The target was a type II toxin-antitoxin system HicB family antitoxin from Anaerolineae, possibly a single domain of it.

Target sequence: MAQVLELVVEIEPLAEGGYLALCPDIPGCHAEGKTVGEALDHLRDVVQVIYELCQKQGLVFVPAHPEATLNDIVWKVNIPLIARDIGITVQELLEK

Starting nanobody, numbered sequentially along the chain: QVQLVETGGGLVQAGGSLRLSCAASGRTGSLGLMAWFRQAPGTEREFVALIFDGGQTKYADSVKGRFVISRDNDKNMAYLQMNSLKSEDTAIYYCGALGTYTRDDDPEDAAGMYWGQGTQVTVSS

Co-folded model of the target and the binder:
Amino acid sequence: MAQVLELVVEIEPLAEGGYLALCPDIPGCHAEGKTVGEALDHLRDVVQVIYELCQKQGLVFVPAHPEATLNDIVWKVNIPLIARDIGITVQELLEK
Amino acid sequence: QVQLVETGGGLVQAGGSLRLSCAASGRTGSLGLMAWFRQAPGTEREFVALIFDGGQTKYADSVKGRFVISRDNDKNMAYLQMNSLKSEDTAIYYCGALGTYTRDDDPEDAAGMYWGQGTQVTVSS
């Protein structure tokens, strides 16, 4: 049985405003948004495009876990840590 | 929203080399990957190589060891150095790029692969 694979999503504030979301375990997997929520929504779309390309071309989607499919992944976003790292409260982060 | 222009194609003798270039323009703030595909007459478009914005690369088995993909993120350029060319490499070479989202993207713009018009490579024996 395929096991659930937990992959971390990182959030980085951008100097000009807005946020960058990325998943380090998937090459090319990053997206920007005006808010954290938008960046995460955009990242989801990018992941789908990368996955479809990898499937069509026989490429490895997650190098550290070559047999992984998109359905095997549980996404981890550490909201309290992100809020601390960018210097706002959890409430402020969730409202953005 | 992303335009891609390939250059560097031409006629070359078997065993020779060519370097293809691909310039991306338009809304190019976040190109997650750039790639080369090729198509010979009467065949389907075939994957050649790709490179992610972090530098990781992948190659088709048929070109591995002979072709080198690279990119210059500051200039939004990708390159394909083709060495030890064979007649089987004759094809139109297409540049592709994954357009992701920037903060200011138009709501109608979506993530996806964008393609150039292609450049002809002909390898004579």
């Amino acid at each position: 049985m395929a096991q659930v694979l937990e992959l971390v999503v990182e959030i980085e504030p951008l100097a000009e405003g807005g946020y960058l979301a990325l998943c380090p375990d998937i090459p090319g997997c990053h997206a920007e948004g005006k808010t954290v929520g938008e960046a995460l929504d955009h990242l989801r779309d990018v992941v789908q495009v990368i996955y479809e390309l990898c499937q069509k071309q026989g490429l490895v989607f997650v190098p550290a876990h070559p047999e992984a499919t998109l359905n095997d992944i549980v996404w981890k976003v550490n909201i309290p840590l992100i809020a601390r790292d960018i210097g706002i409260t959890v409430q402020e982060l969730l409202e953005k | 929203q992303v335009q891609l222009v390939e250059t560097g194609g031409g006629l070359v003798q078997a065993g020779g080399s060519l370097r293809l270039s691909c310039a991306a323009s338009g809304r190019t703030g976040s190109l997650g990957l750039m790639a080369w595909f090729r198509q010979a007459p009467g065949t389907e478009r075939e994957f050649v190589a790709l490179i992610f914005d972090g530098g990781q690369t992948k190659y088709a088995d048929s070109v591995k060891g002979r072709f080198v993909i690279s990119r210059d993120n500051d200039k939004n350029m990708a390159y394909l150095q083709m060495n030890s060319l064979k007649s089987e490499d004759t094809a139109i070479y297409y540049c592709g790029a994954l357009g992701t989202y920037t903060r200011d993207d138009d709501p109608e713009d979506a993530a996806g692969m964008y393609w150039g018009q292609g450049t002809q490579v002909t390898v004579s024996s």

All structures and effects described here were computed by a structural model and, however plausible, remain unverified predictions.

The first design introduced p.Gln56Glu in CDR2, where the binder's glutamine only grazed target Pro27 and Pro63. With this substitution, the nanobody was predicted to bind more strongly, and it became the reference. The glutamate grazed the same prolines, while binder Arg103 lost its packing against target Glu16, so the contacts did not explain the gain.

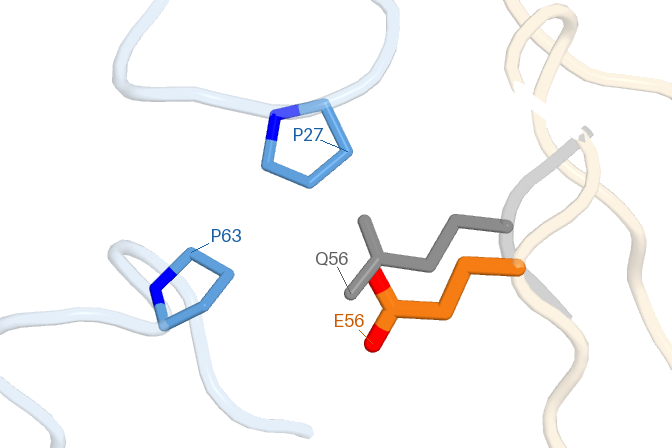
Substitution p.Gln56Glu beside target Pro27 and Pro63, with the old side chain gray, the new one orange and target residues blue. These views use one predicted model apiece and draw its polar contacts as dashes; the text follows the consensus of the predictions, so the two can differ.

The substitution p.Asp53Glu lengthened a CDR2 side chain that lay against target His30 and hydrogen-bonded to it. The likely result was worse binding, and the aspartate was kept. The model could not place this variant reliably. Since the charge was unchanged, the extra methylene may have carried the carboxylate beyond its best position beside the histidine.

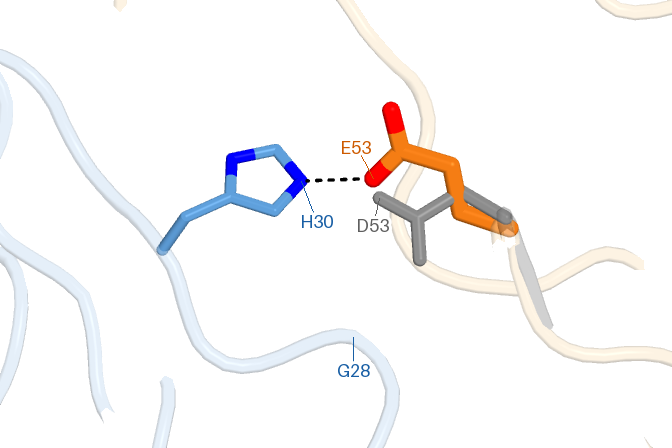
Substitution p.Asp53Glu with target Gly28 and His30.

In CDR1, p.Leu33Asn replaced a leucine that rested on Leu53 of a target helix. The substitution seemed highly unfavorable to predicted binding and was discarded. No dependable binding arrangement emerged, plausibly because a polar amide was a poor partner for the target's leucine.

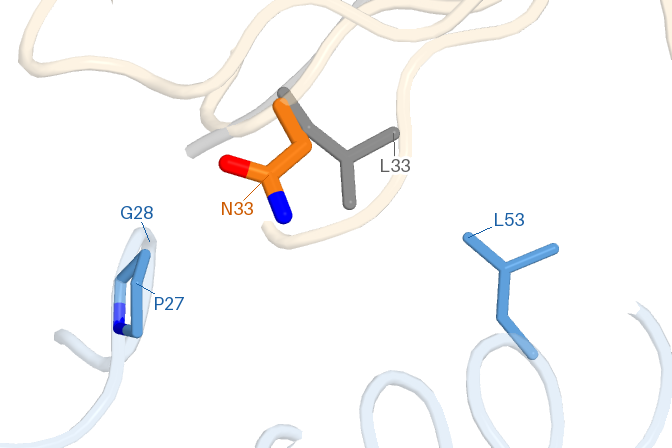
Substitution p.Leu33Asn, overlaid on the reference pose, with target Pro27, Gly28 and Leu53.

Next came p.Phe52His, at a CDR2 ring that lay against Pro27 in a target loop. Modelled binding dropped sharply, and the phenylalanine stayed. The variant's position on the target was uncertain. Proline associates well with aromatic faces, and the smaller, more polar imidazole probably made an inadequate replacement.

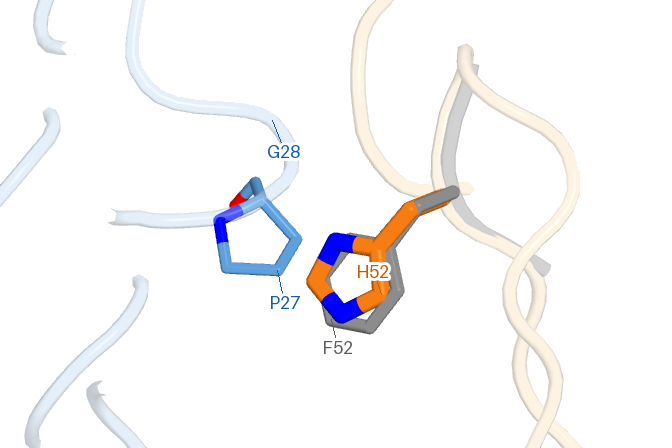
Substitution p.Phe52His, overlaid on the reference pose, with target Pro27 and Gly28.

In CDR3, p.Tyr101Val removed a ring that contacted the target's helical His42. This design was expected to bind about as strongly as the reference, which was retained. Valine still reached His42, and its backbone hydrogen-bonded to that of target Glu32. A smaller nonpolar side chain apparently sufficed here.

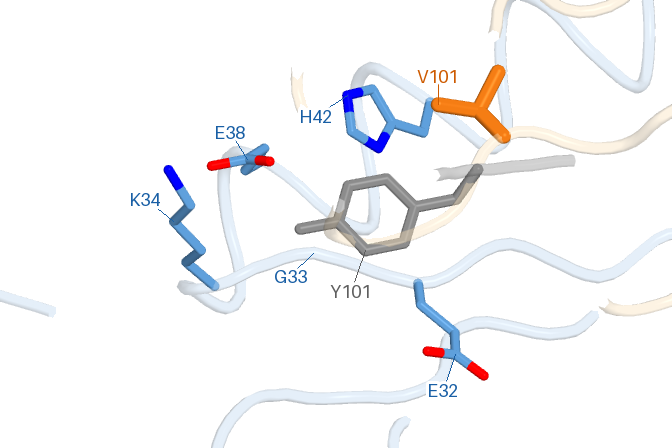
Substitution p.Tyr101Val with target Glu32, Gly33, Lys34, Glu38 and His42.

The substitution p.Lys58Gln altered a CDR2 residue lying along Leu59 of a target loop. The prediction was for better binding, and this design became the reference. Glutamine kept the Leu59 contact, extended it to target Val60 and hydrogen-bonded to the Val60 backbone. Elsewhere, binder Phe37, Tyr101 and Arg103 gained contacts with target Leu53, Val46 and Glu16, respectively. A neutral amide probably suited a loop that offered nonpolar side chains alongside an available backbone.

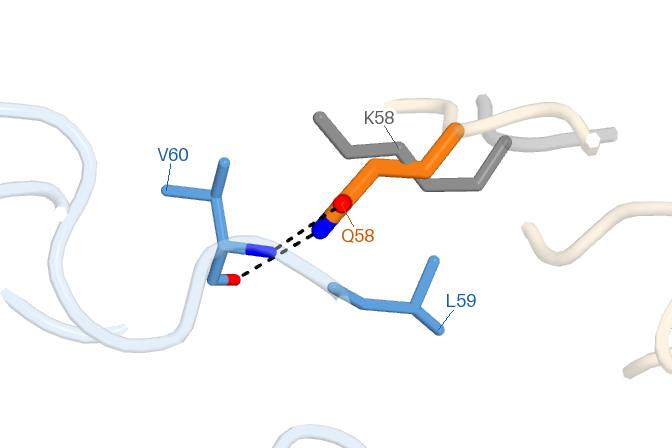
Substitution p.Lys58Gln with target Leu59 and Val60.

With p.Gly32Asn, a side chain was added at a CDR1 position that had only brushed target Gly28 and His30. It appeared favorable to binding in the model and was carried into the reference. Asparagine settled against Gly28 and hydrogen-bonded to the backbones of both target residues. Binder Phe52 also reached target Ile50, although the contacts just gained by Tyr101 and Arg103 disappeared. The short amide seemed to supply backbone partners that glycine could not.

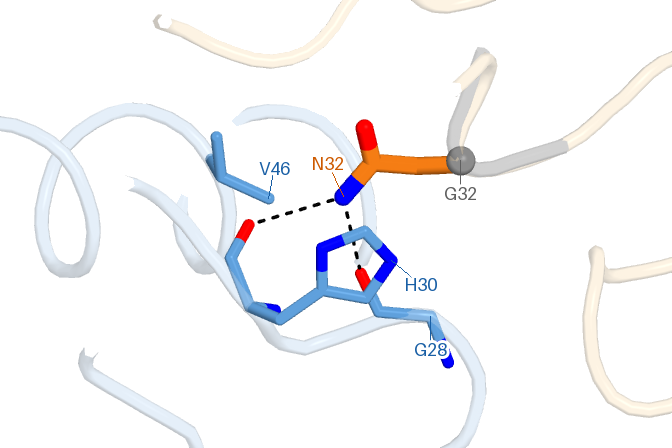
Substitution p.Gly32Asn with target Gly28, His30 and Val46.

That asparagine, with its two backbone partners, was then exchanged through p.Asn32Arg. Computed binding fell, so asparagine remained. Arginine preserved the hydrogen bonds and added packing against target His30, Val46 and Ile50, while binder Arg103 reached target Gly33. However, binder Phe37, Asp53 and Leu98 lost their packing against target Leu53, His30 and Ile50, respectively. The longer side chain may have made its contacts at the expense of its neighbors.

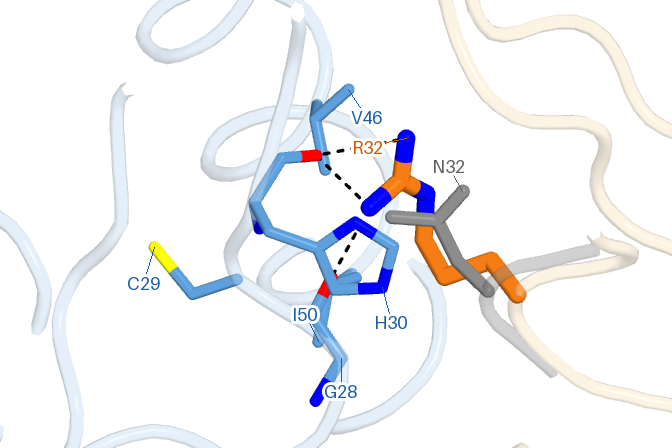
Substitution p.Asn32Arg with target Gly28, Cys29, His30, Val46 and Ile50.

The substitution p.Gln58Trp replaced the amide that touched target Leu59 and Val60 and bonded to the latter's backbone. This nanobody was predicted to bind far less strongly and was set aside. Tryptophan contacted target Cys54 and Leu59 but gave up Val60 and the hydrogen bond. Binder Leu50 also lost target Leu59, and binder Phe52 lost target Ile50, suggesting that the bulky indole disturbed the surrounding fit.

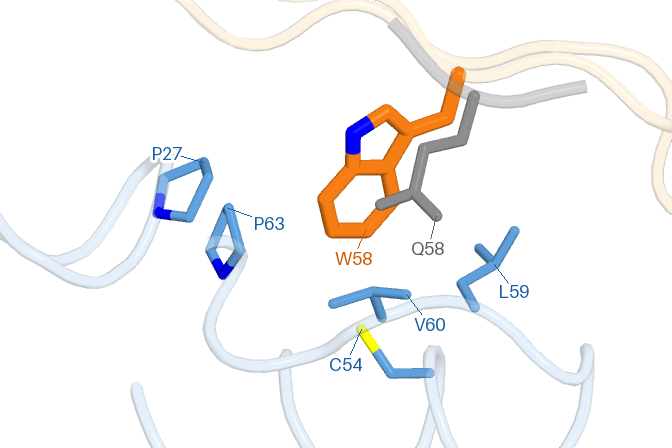
Substitution p.Gln58Trp with target Pro27, Cys54, Leu59, Val60 and Pro63.

Another design, p.Leu33Met, revisited the binder leucine facing target Leu53. Binding was likely unchanged, and the reference stood. Methionine maintained that contact, and binder Arg103 gained one with target Gly33. Together with the asparagine result, this suggested that nonpolar character mattered more than exact shape.

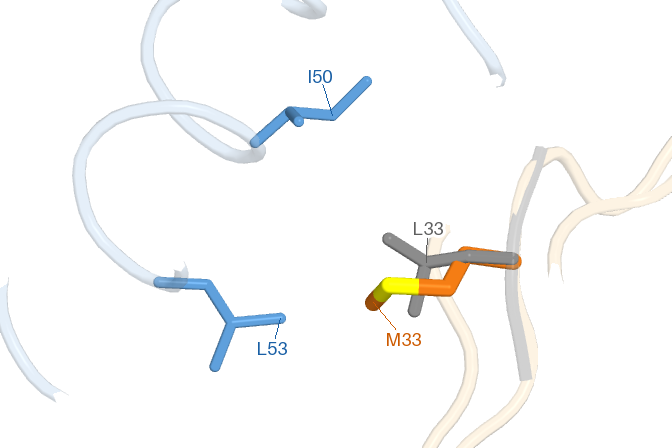
Substitution p.Leu33Met with target Ile50 and Leu53.

In CDR1, p.Ser30Asn changed a serine that in the reference only skimmed target His30. It seemed inconsequential for predicted binding and was not adopted. Asparagine formed no persistent contact with the target, and binder Ala111 lost its contact with target Asp45. The position was probably too peripheral to contribute much.

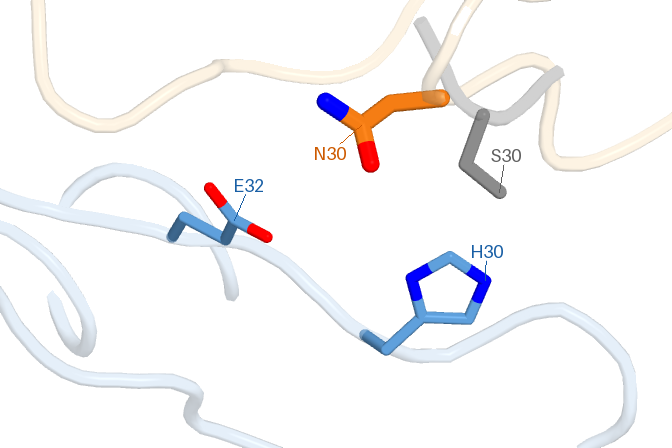
Substitution p.Ser30Asn with target His30 and Glu32.

The substitution p.Glu56Phe placed a ring where the binder's glutamate now rested against target Pro27. Modelled binding held steady, and glutamate was retained. Phenylalanine lay against both Pro27 and Pro63 of the target without evident benefit. That an uncharged residue served equally well argued against a strict need for negative charge here.

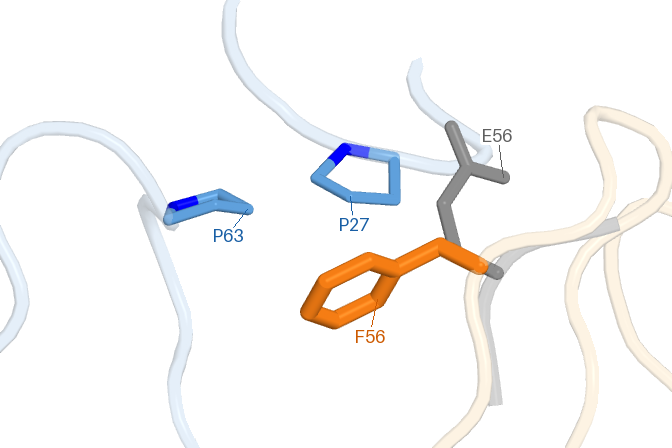
Substitution p.Glu56Phe with target Pro27 and Pro63.

With p.Tyr101Phe, the hydroxyl was removed from a binder residue that now touched target His42 and hydrogen-bonded to target Asp45. The design was expected to bind about as well as before, leaving the reference unchanged. Phenylalanine contacted both residues and made a backbone-to-backbone hydrogen bond with target Glu32. As with valine, the hydroxyl appeared dispensable.

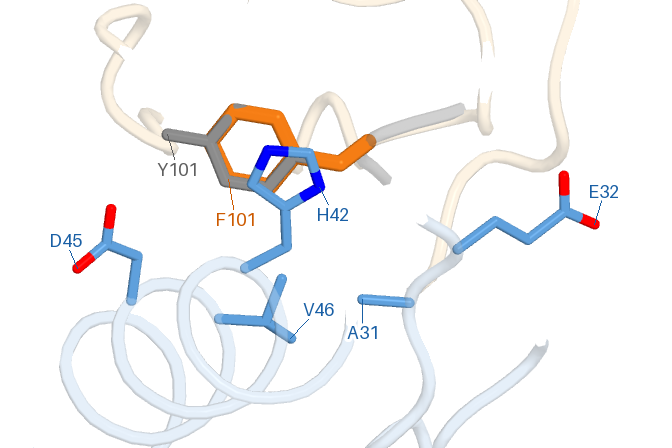
Substitution p.Tyr101Phe with target Ala31, Glu32, His42, Asp45 and Val46.

The substitution p.Asn32Gln added one methylene to the amide that sat against target Gly28 and bonded to the Gly28 and His30 backbones. The predicted outcome was much worse binding, and it was rejected. The hydrogen bonds survived, but packing shifted from Gly28 to His30. Binder Asp53 lost its packing against His30 and binder Ala111 lost target Asp45, while binder Arg103 gained target Glu16 and Gly33. Both glutamine and arginine thus seemed to crowd Asp53, although the contacts did not explain why glutamine fared worse.

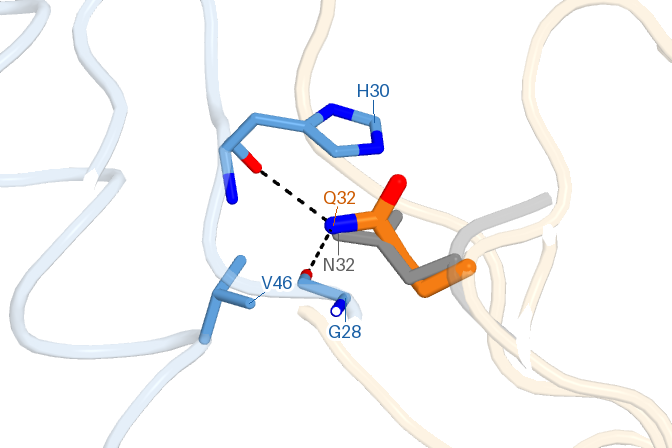
Substitution p.Asn32Gln with target Gly28, His30 and Val46.

In CDR3, p.Arg103Glu reversed the charge of a residue that formed salt bridges with target Glu16 and Glu32, touched target Leu14 and Gly18, and hydrogen-bonded to the target's Gly17 backbone. The substitution appeared to make little difference to computed binding, and arginine was kept. Glutamate lost all these interactions and merely grazed target Lys34. The contacts did not account for this tolerance, though exposed salt bridges often add little because their charges are already well solvated.

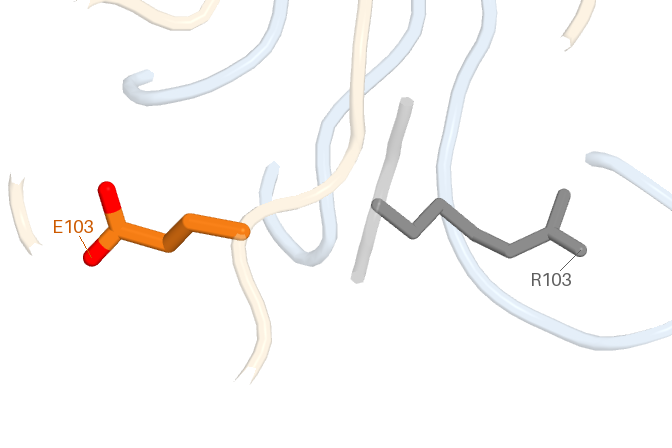
Substitution p.Arg103Glu, with the reference binder overlaid on the new pose and no target residue near enough to be drawn.

The substitution p.Leu33Arg put a charged side chain in place of the binder leucine that met target Leu53. Predicted binding dropped steeply, and leucine was retained. The model found no trustworthy placement for the complex. As with asparagine, a polar group was probably ill suited to this nonpolar contact.

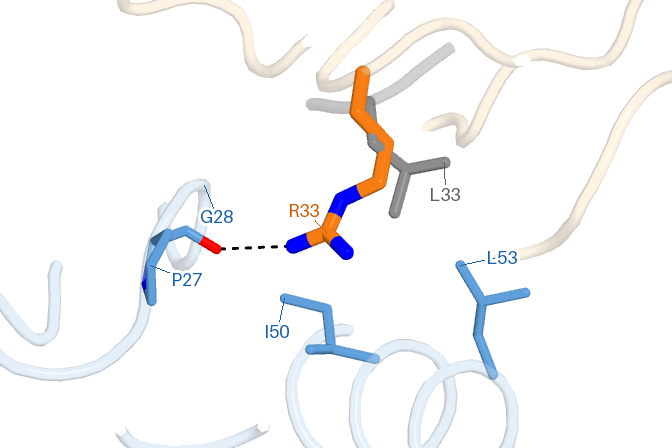
Substitution p.Leu33Arg with target Pro27, Gly28, Ile50 and Leu53.

The best design overall was therefore p.Gly32Asn + p.Gln56Glu + p.Lys58Gln. It was predicted to bind far better than the starting nanobody, with moderate confidence in the modelled interface.

Final sequence: QVQLVETGGGLVQAGGSLRLSCAASGRTGSLNLMAWFRQAPGTEREFVALIFDGGETQYADSVKGRFVISRDNDKNMAYLQMNSLKSEDTAIYYCGALGTYTRDDDPEDAAGMYWGQGTQVTVSS

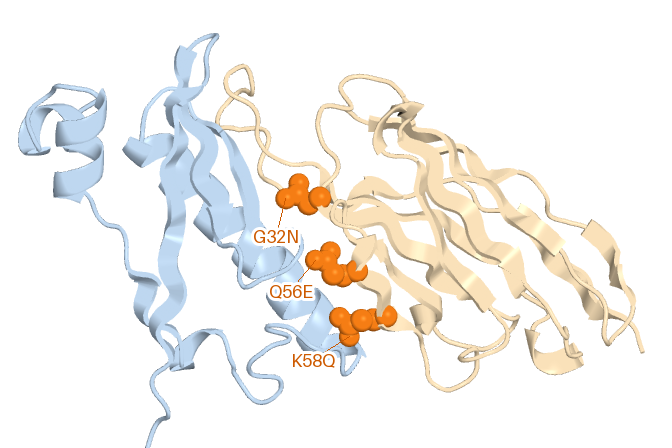
The final complex, with the target pale blue, the binder pale orange and the side chains that differ from the start as orange spheres.

Taken together, the predictions favored a binder that covered the target's nonpolar surface and met its backbone with amides of suitable length. Binder position 33 called for leucine or methionine against target Leu53, and position 52 preferred phenylalanine to histidine beside target Pro27, Gly28 and Ile50. Binder Phe37, Phe47, Leu50 and Leu98 extended this cover across target Val49, Ile50, Leu53, Gln57 and Leu59, although they were never varied. The favored polar contacts were binder Asn32 with the backbones of target Gly28 and His30, binder Asp53 with target His30, and binder Gln58 with the backbone of target Val60.

At binder position 56, glutamate was preferred to glutamine and matched by phenylalanine, while positions 30, 101 and 103 tolerated the substitutions tried. The predictions argued against polar or charged residues at binder position 33, longer side chains at 32 and 53, and a bulky ring at 58. Additional contacts were not favored where they came at the cost of neighboring ones.